Mutating a minibinder against a Roseibium BLUF domain-containing protein

The starting design is a 77-residue minibinder that rests mainly its first helix and fourth strand against a BLUF domain-containing protein from an unclassified Roseibium. Every structure and outcome here is computed, and none is measured in an experiment.

Target sequence: MTSLVYASHANNIDERKISDILEKARANNAKLDVSGVLLFNSAYFLQCLEGSRESVNELYQKILNDDRHSAPLILDYRSISERDYSQWSMGYIGESVRFENEVLRFSNSRRFQPYQMAGDGARAFLKAVASSCA

Starting binder: LEKLKKGQARVRIIVFYKNGKKKIYYKIISLKDANETFFKLRRELYEKVKRPDIKRIKLRIKDDDGKILDVVRIDSQ

In silico complex, binder last:
């Protein structure tokens, strides 16, 4: 089983576009038994995907071709034996969520700069924020 | 709680008050209209959190399989 964490720059994202992204992601996730969470803040996306190696790789190829964001960067890609998001289809954490303390726990400052985070730090950050919102 | 039918979701809203108390509300919605329902509900909660006695509002949506679809946490200013 595989877990992928990546960051990207959002392109002109609004609530309607977020809803369209989530609708498609949830349909694909149900088909492929993928779980995860999508965070959007400060014009960045940060996402975790969990599933089979084949399913995660297929979804990431679709993500690379999606024009609603740019500069996708893999922060962490690892084998896992247990899911962190097994109770999630594709969770969403939007801009209303304040997480400056979580950012400081896992990075060098309170600024949310996902491209600057270590891969294990970005993974732990997502898990901490998702847990606090659940 | 009422059991969900296929194509339904359950919304849970938790209102945390500055005095340490909390209230929990549940609502059933249709997944068919989920995007529009979600936008409307988020806007209502953004206005509600402006009340001076409210500290935080949490929203969670689960589908009929018990999977989490959305979470929101709105903190007061």

On the binder's strand 4, I68 and V71 pair with the target backbone and lean against target W88, D70 forms a salt bridge with target R26, and R73 hydrogen-bonds to target R98 and S132. From helix 1, F39 meets target E15 and S19. From strand 3, K58 reaches the target's C-terminal end. This design is the first lead.

The first candidate, F39→E + K67→E, makes the modelled interaction much weaker. F39 offers an aromatic face to target E15, while K67 bonds to the backbone of target S86 and lies along Q87 and W88. The variant has no reliable placement. Repulsion from target E15 could contribute, but the mutations are not tested separately.

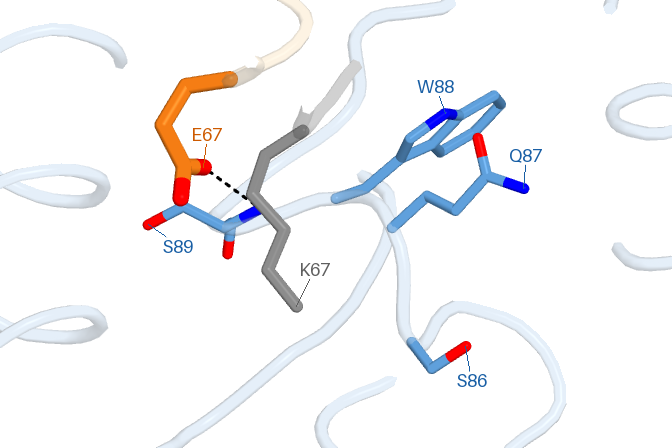
K67→E, with the old side chain in gray, the new one in orange and target S86, Q87, W88 and S89 in blue. The close-ups each come from a single predicted structure, whose polar contacts are dashed; the text counts only contacts that most of the models share.

D70→E leaves the prediction essentially unchanged. The longer acid keeps the salt bridge with target R26, suggesting some latitude in reach. Binder R42 gains a hydrogen bond to target S19, and Q77 loses one to target R98. The mutation is not kept.

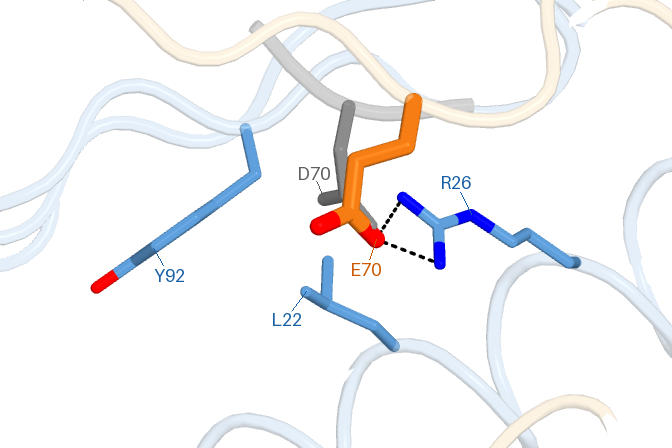
D70→E beside target L22, R26 and Y92.

L69→F + R73→E comes out far behind in the prediction. In the current lead, L69 rests against target R26, and R73 touches target V97 besides making its hydrogen bonds. No convincing complex emerges, so the bulkier ring and the charge reversal both remain suspects.

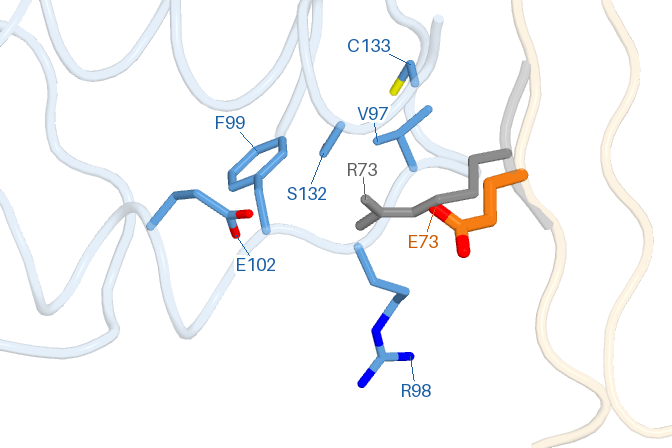
R73→E among target V97, R98, E102 and S132.

With K58→R + R73→M, the design is less likely to bind, by the model, and its position is uncertain. Arginine keeps the charge that K58 presents to the backbone of target S132 and A134. Methionine cannot reproduce the side-chain hydrogen bonding of R73, a plausible but unisolated cost.

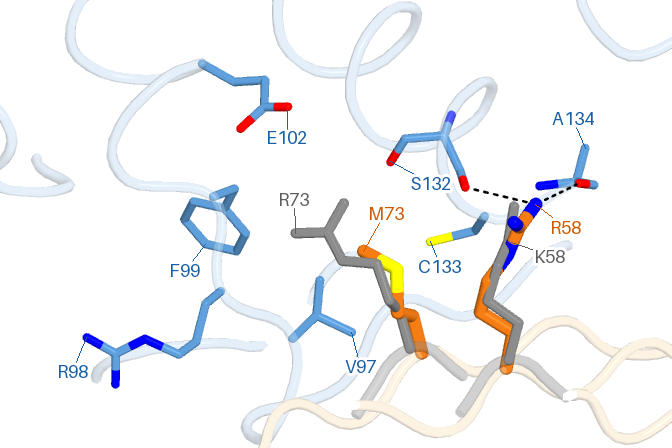
R73→M and K58→R with target R98, E102, S132 and A134.

R73→Q alone is expected to hurt. Glutamine can donate hydrogen bonds, but it is shorter and neutral, and the binder no longer settles clearly on the target. The site around target R98, E102 and S132 seems to prefer a long, positive side chain.

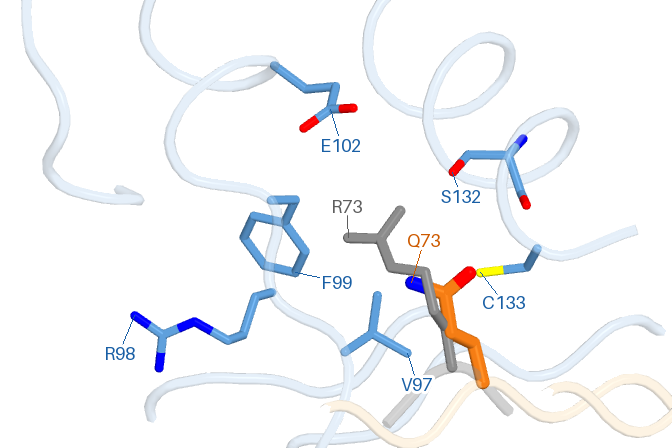
R73→Q near target R98, F99, E102 and S132.

For V71→K, the predicted effect is strongly negative. Valine nestles against target W88 and C133, whereas the lysine variant finds no dependable fit. A long, charged side chain probably suits this compact hydrophobic site poorly.

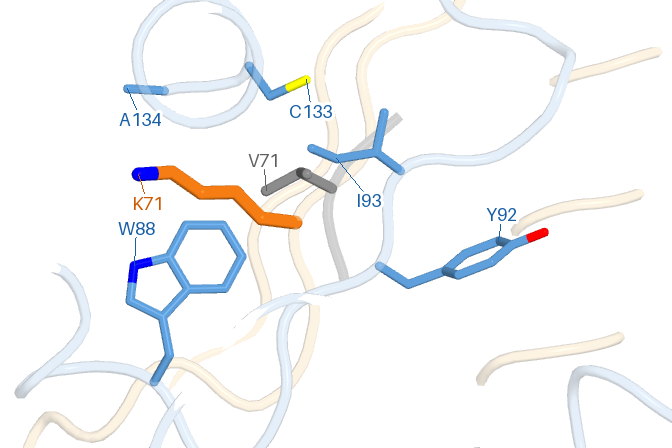
V71→K with target W88, Y92, I93 and C133.

K58→Q + V71→L weakens the modelled interaction and leaves the binding geometry unresolved. Glutamine removes a positive charge near the target's C-terminus. Leucine stays hydrophobic beside target W88 but is larger and branches differently from valine. Either could be responsible.

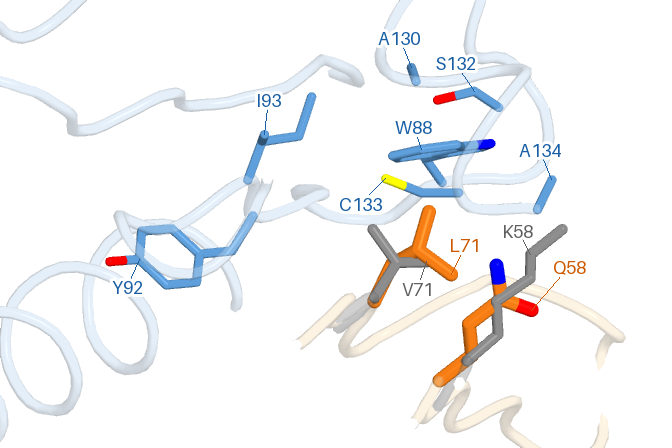
V71→L and K58→Q with target W88, S132, C133 and A134.

I74→E, on strand 4, comes out ahead in the prediction and becomes the current lead. Isoleucine only grazes target S96, and glutamate holds no lasting contact. Elsewhere, N35 gains a hydrogen bond to target R26, K67 meets target S89, and L69 pairs with the backbone of target Y92, while Y46 stops resting on target S96. The benefit may be indirect, through a better-seated strand.

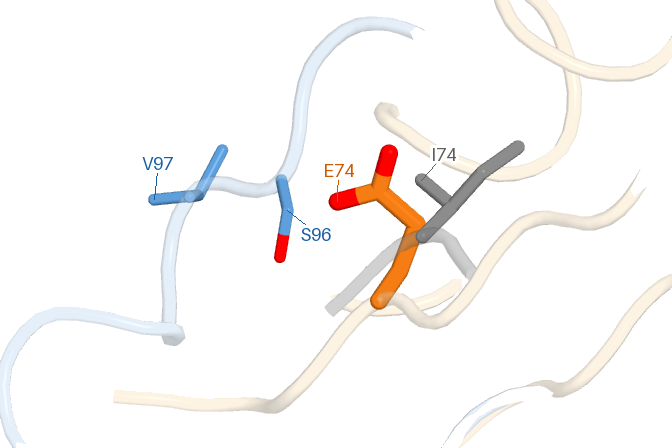
I74→E beside target S96 and V97.

I68→L + V71→I is much less likely to bind than this new lead, by the model. Both original residues pair with the target backbone and touch target W88, with V71 also meeting target I93 and C133. The replacements are conservative, yet the complex becomes uncertain, which suggests that shape matters at one or both positions.

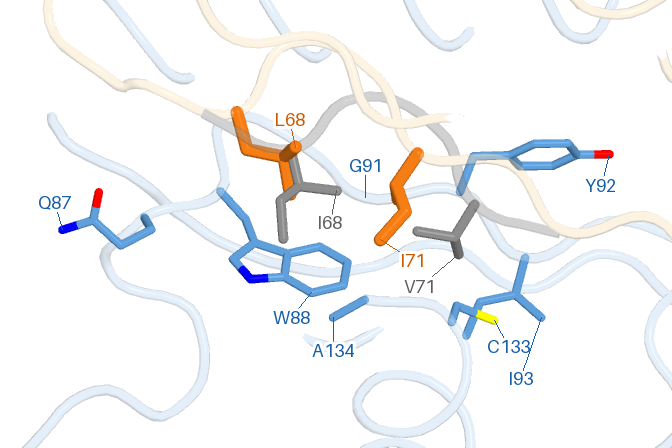
V71→I and I68→L with target Q87, W88, I93 and C133.

The predicted effect of F38→M + F39→L, in helix 1, is negative. Methionine loses the contact F38 makes with target Y92, and leucine keeps target E15 but loses I18. Binder R42 and D70 now lie against target Y92, and the salt bridge to target R26 disappears. The aromatic pair appears to cover this surface better.

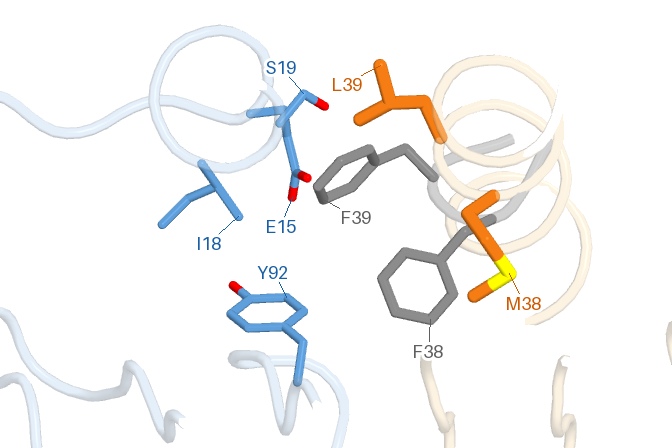
F39→L and F38→M facing target E15, I18 and Y92.

F39→M + I68→L falls far behind in the prediction, with no trustworthy placement. It removes the ring beside target E15 and I18 and alters the branching beside target W88. Both candidates containing I68→L fare badly, but neither isolates it.

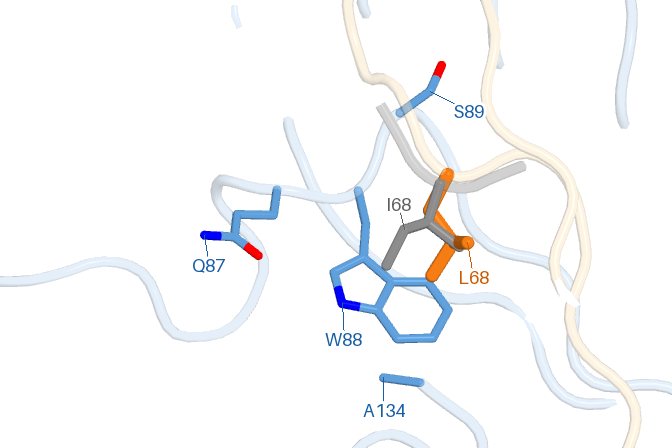
I68→L, laid onto the earlier design's pose, with target Q87, W88 and S89.

D63→K + V71→T is expected to hurt considerably. D63, on strand 3, only skims target S89. Threonine resembles valine in shape but would bring a hydroxyl among target W88, I93 and C133. Burying it could be costly, although without a clear complex the charge reversal cannot be dismissed.

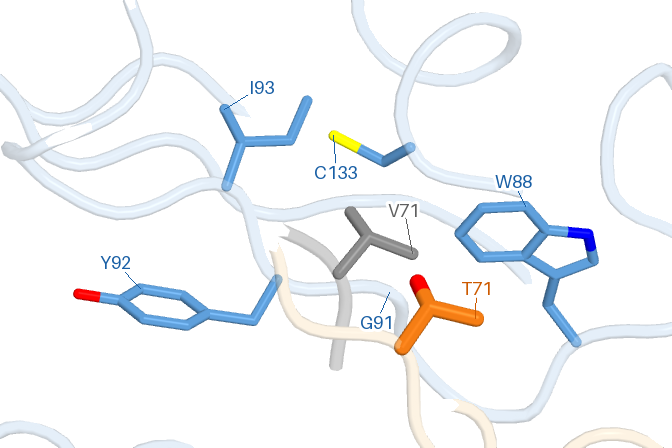
V71→T among target W88, I93 and C133.

With D53→E + S76→A, the modelled interaction gets much stronger, and both loop mutations join I74→E in the current lead. Position 53 has no persistent target contact before or after, and alanine at 76 adds only a faint touch on target R98. In helix 1, F38 now reaches target G94, while R42 lies against target E95 and bonds to its backbone. The mutated residues' own contacts do not explain so large a gain.

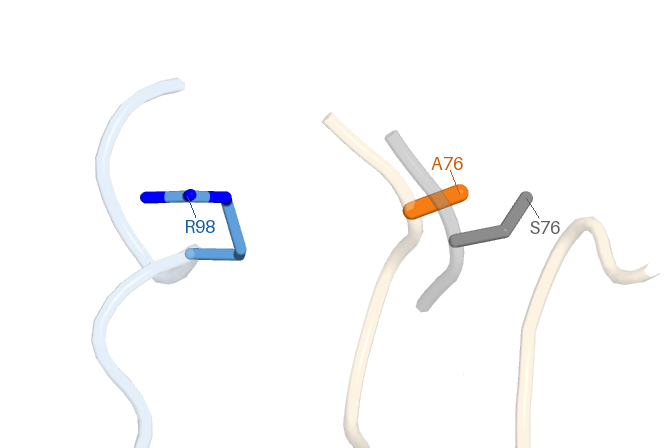
S76→A beside target R98.

R42→Q + D70→N is more likely to bind, by the model, and both mutations are carried forward. Glutamine keeps the hydrogen bond to the backbone of target E95, though it no longer lies against that residue. Asparagine replaces the salt bridge to target R26 with a hydrogen bond, and K58 loses its bond to target A134. Neutral amides appear sufficient as a pair, but the contacts leave the improvement unexplained.

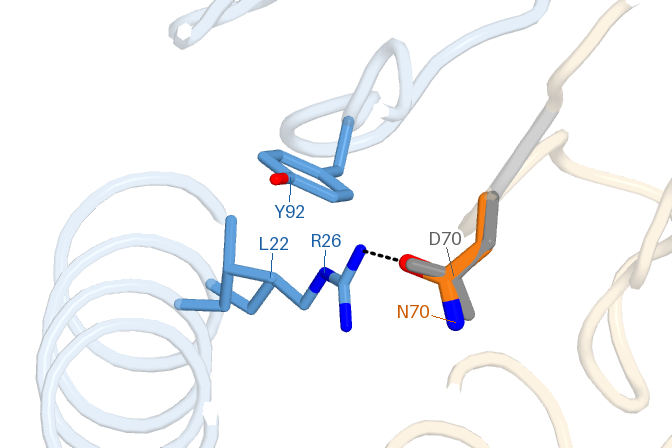
D70→N with target L22, R26 and Y92.

F39→K + N70→W has a strongly negative predicted effect. Lysine still touches target E15 but gives up I18 and Y92. Tryptophan lies against target L22 and Y92 in place of the hydrogen bond to R26. Binder N35 also loses target S19 and R26, and F38 loses target G94. Added contacts between K58 and the target's C-terminal end apparently cannot compensate.

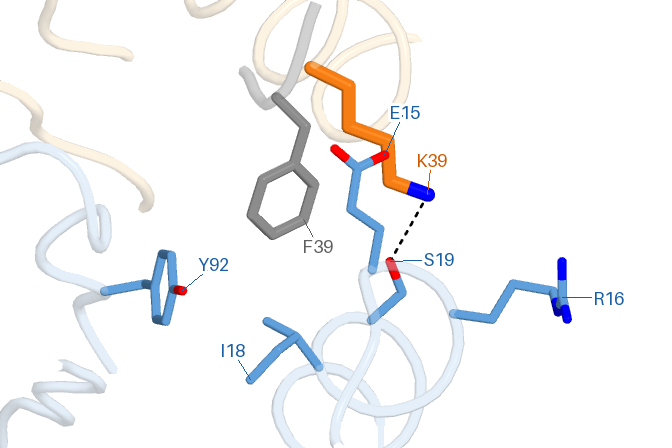
F39→K facing target E15, I18 and Y92.

F39→Y + G66→A makes the modelled interaction much weaker, leaving no well-defined complex. Tyrosine adds a hydroxyl to the ring beside target E15, I18 and Y92. Alanine adds a methyl and restricts the backbone where G66, on strand 4, brushes target Q87. Either small addition might disturb the fit.

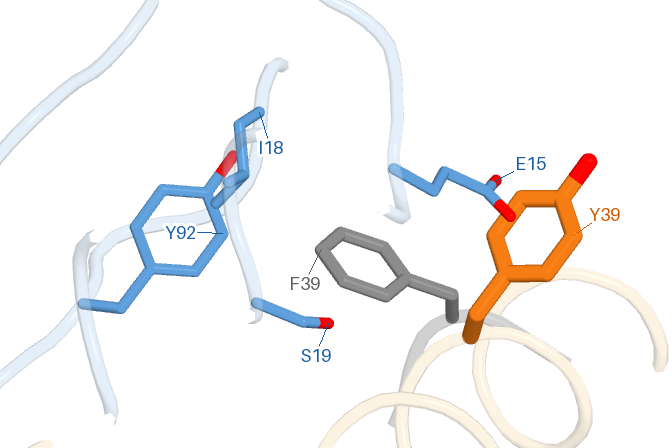
F39→Y, laid onto the earlier design's pose, with target E15, I18 and Y92.

F38→I + F39→L comes out far behind the current lead in the prediction. Isoleucine loses the contacts of F38 with target Y92 and G94, and leucine retains only target E15. Binder V72 also leaves target G94, although K58 gains contacts with target C133 and A134. Again, aliphatic side chains seem unable to replace the two rings.

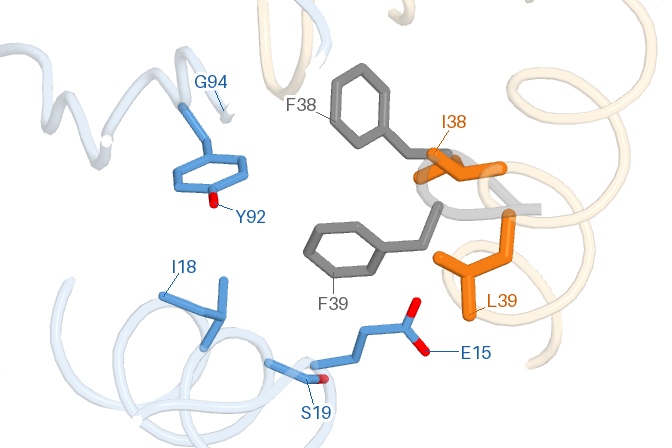
F39→L and F38→I with target E15, I18, Y92 and G94.

The best design overall carries R42→Q + D53→E + D70→N + I74→E + S76→A. It comes out far ahead of the start in the prediction, with a confidently modelled interface.

Final binder: LEKLKKGQARVRIIVFYKNGKKKIYYKIISLKDANETFFKLQRELYEKVKRPEIKRIKLRIKDDDGKILNVVREDAQ

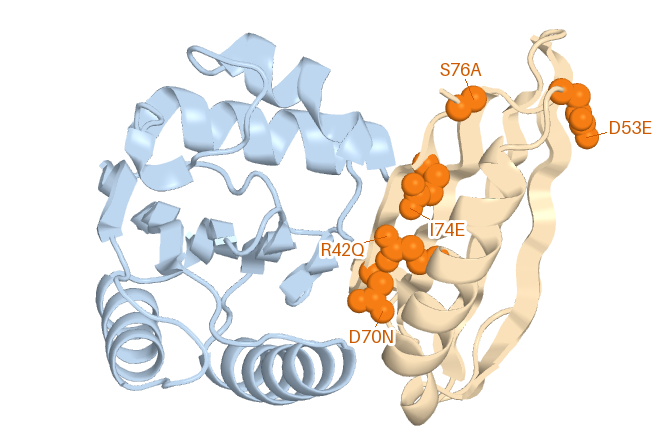
The final complex, with the target in pale blue, the binder in pale orange and side chains that differ from the start as orange spheres.

The predictions favor a binder whose strand 4 pairs with the target backbone at Q87, Y92 and G94, placing the β-branched hydrophobic residues I68 and V71 against target W88. Position 71 is best left as valine: lysine alone is expected to hurt greatly, and leucine, isoleucine and threonine each lose in combination. Position 73 favors arginine, which in the final model forms a salt bridge with target E102, touches F99 and hydrogen-bonds to R98 and S132.

On helix 1, the predictions favor phenylalanines at 38 and 39, together covering target E15, I18, Y92 and G94. Around them, hydrogen-bonding amides suit the target, with N35 and N70 facing target R26 and Q42 facing the backbone of target E95. Glutamate is preferred to isoleucine at 74, and the loop pair E53 and A76 is expected to help despite little direct contact. The changes to avoid, by the model, are replacing the aromatic pair, reshaping or charging the side chains against target W88, and removing the arginine at 73.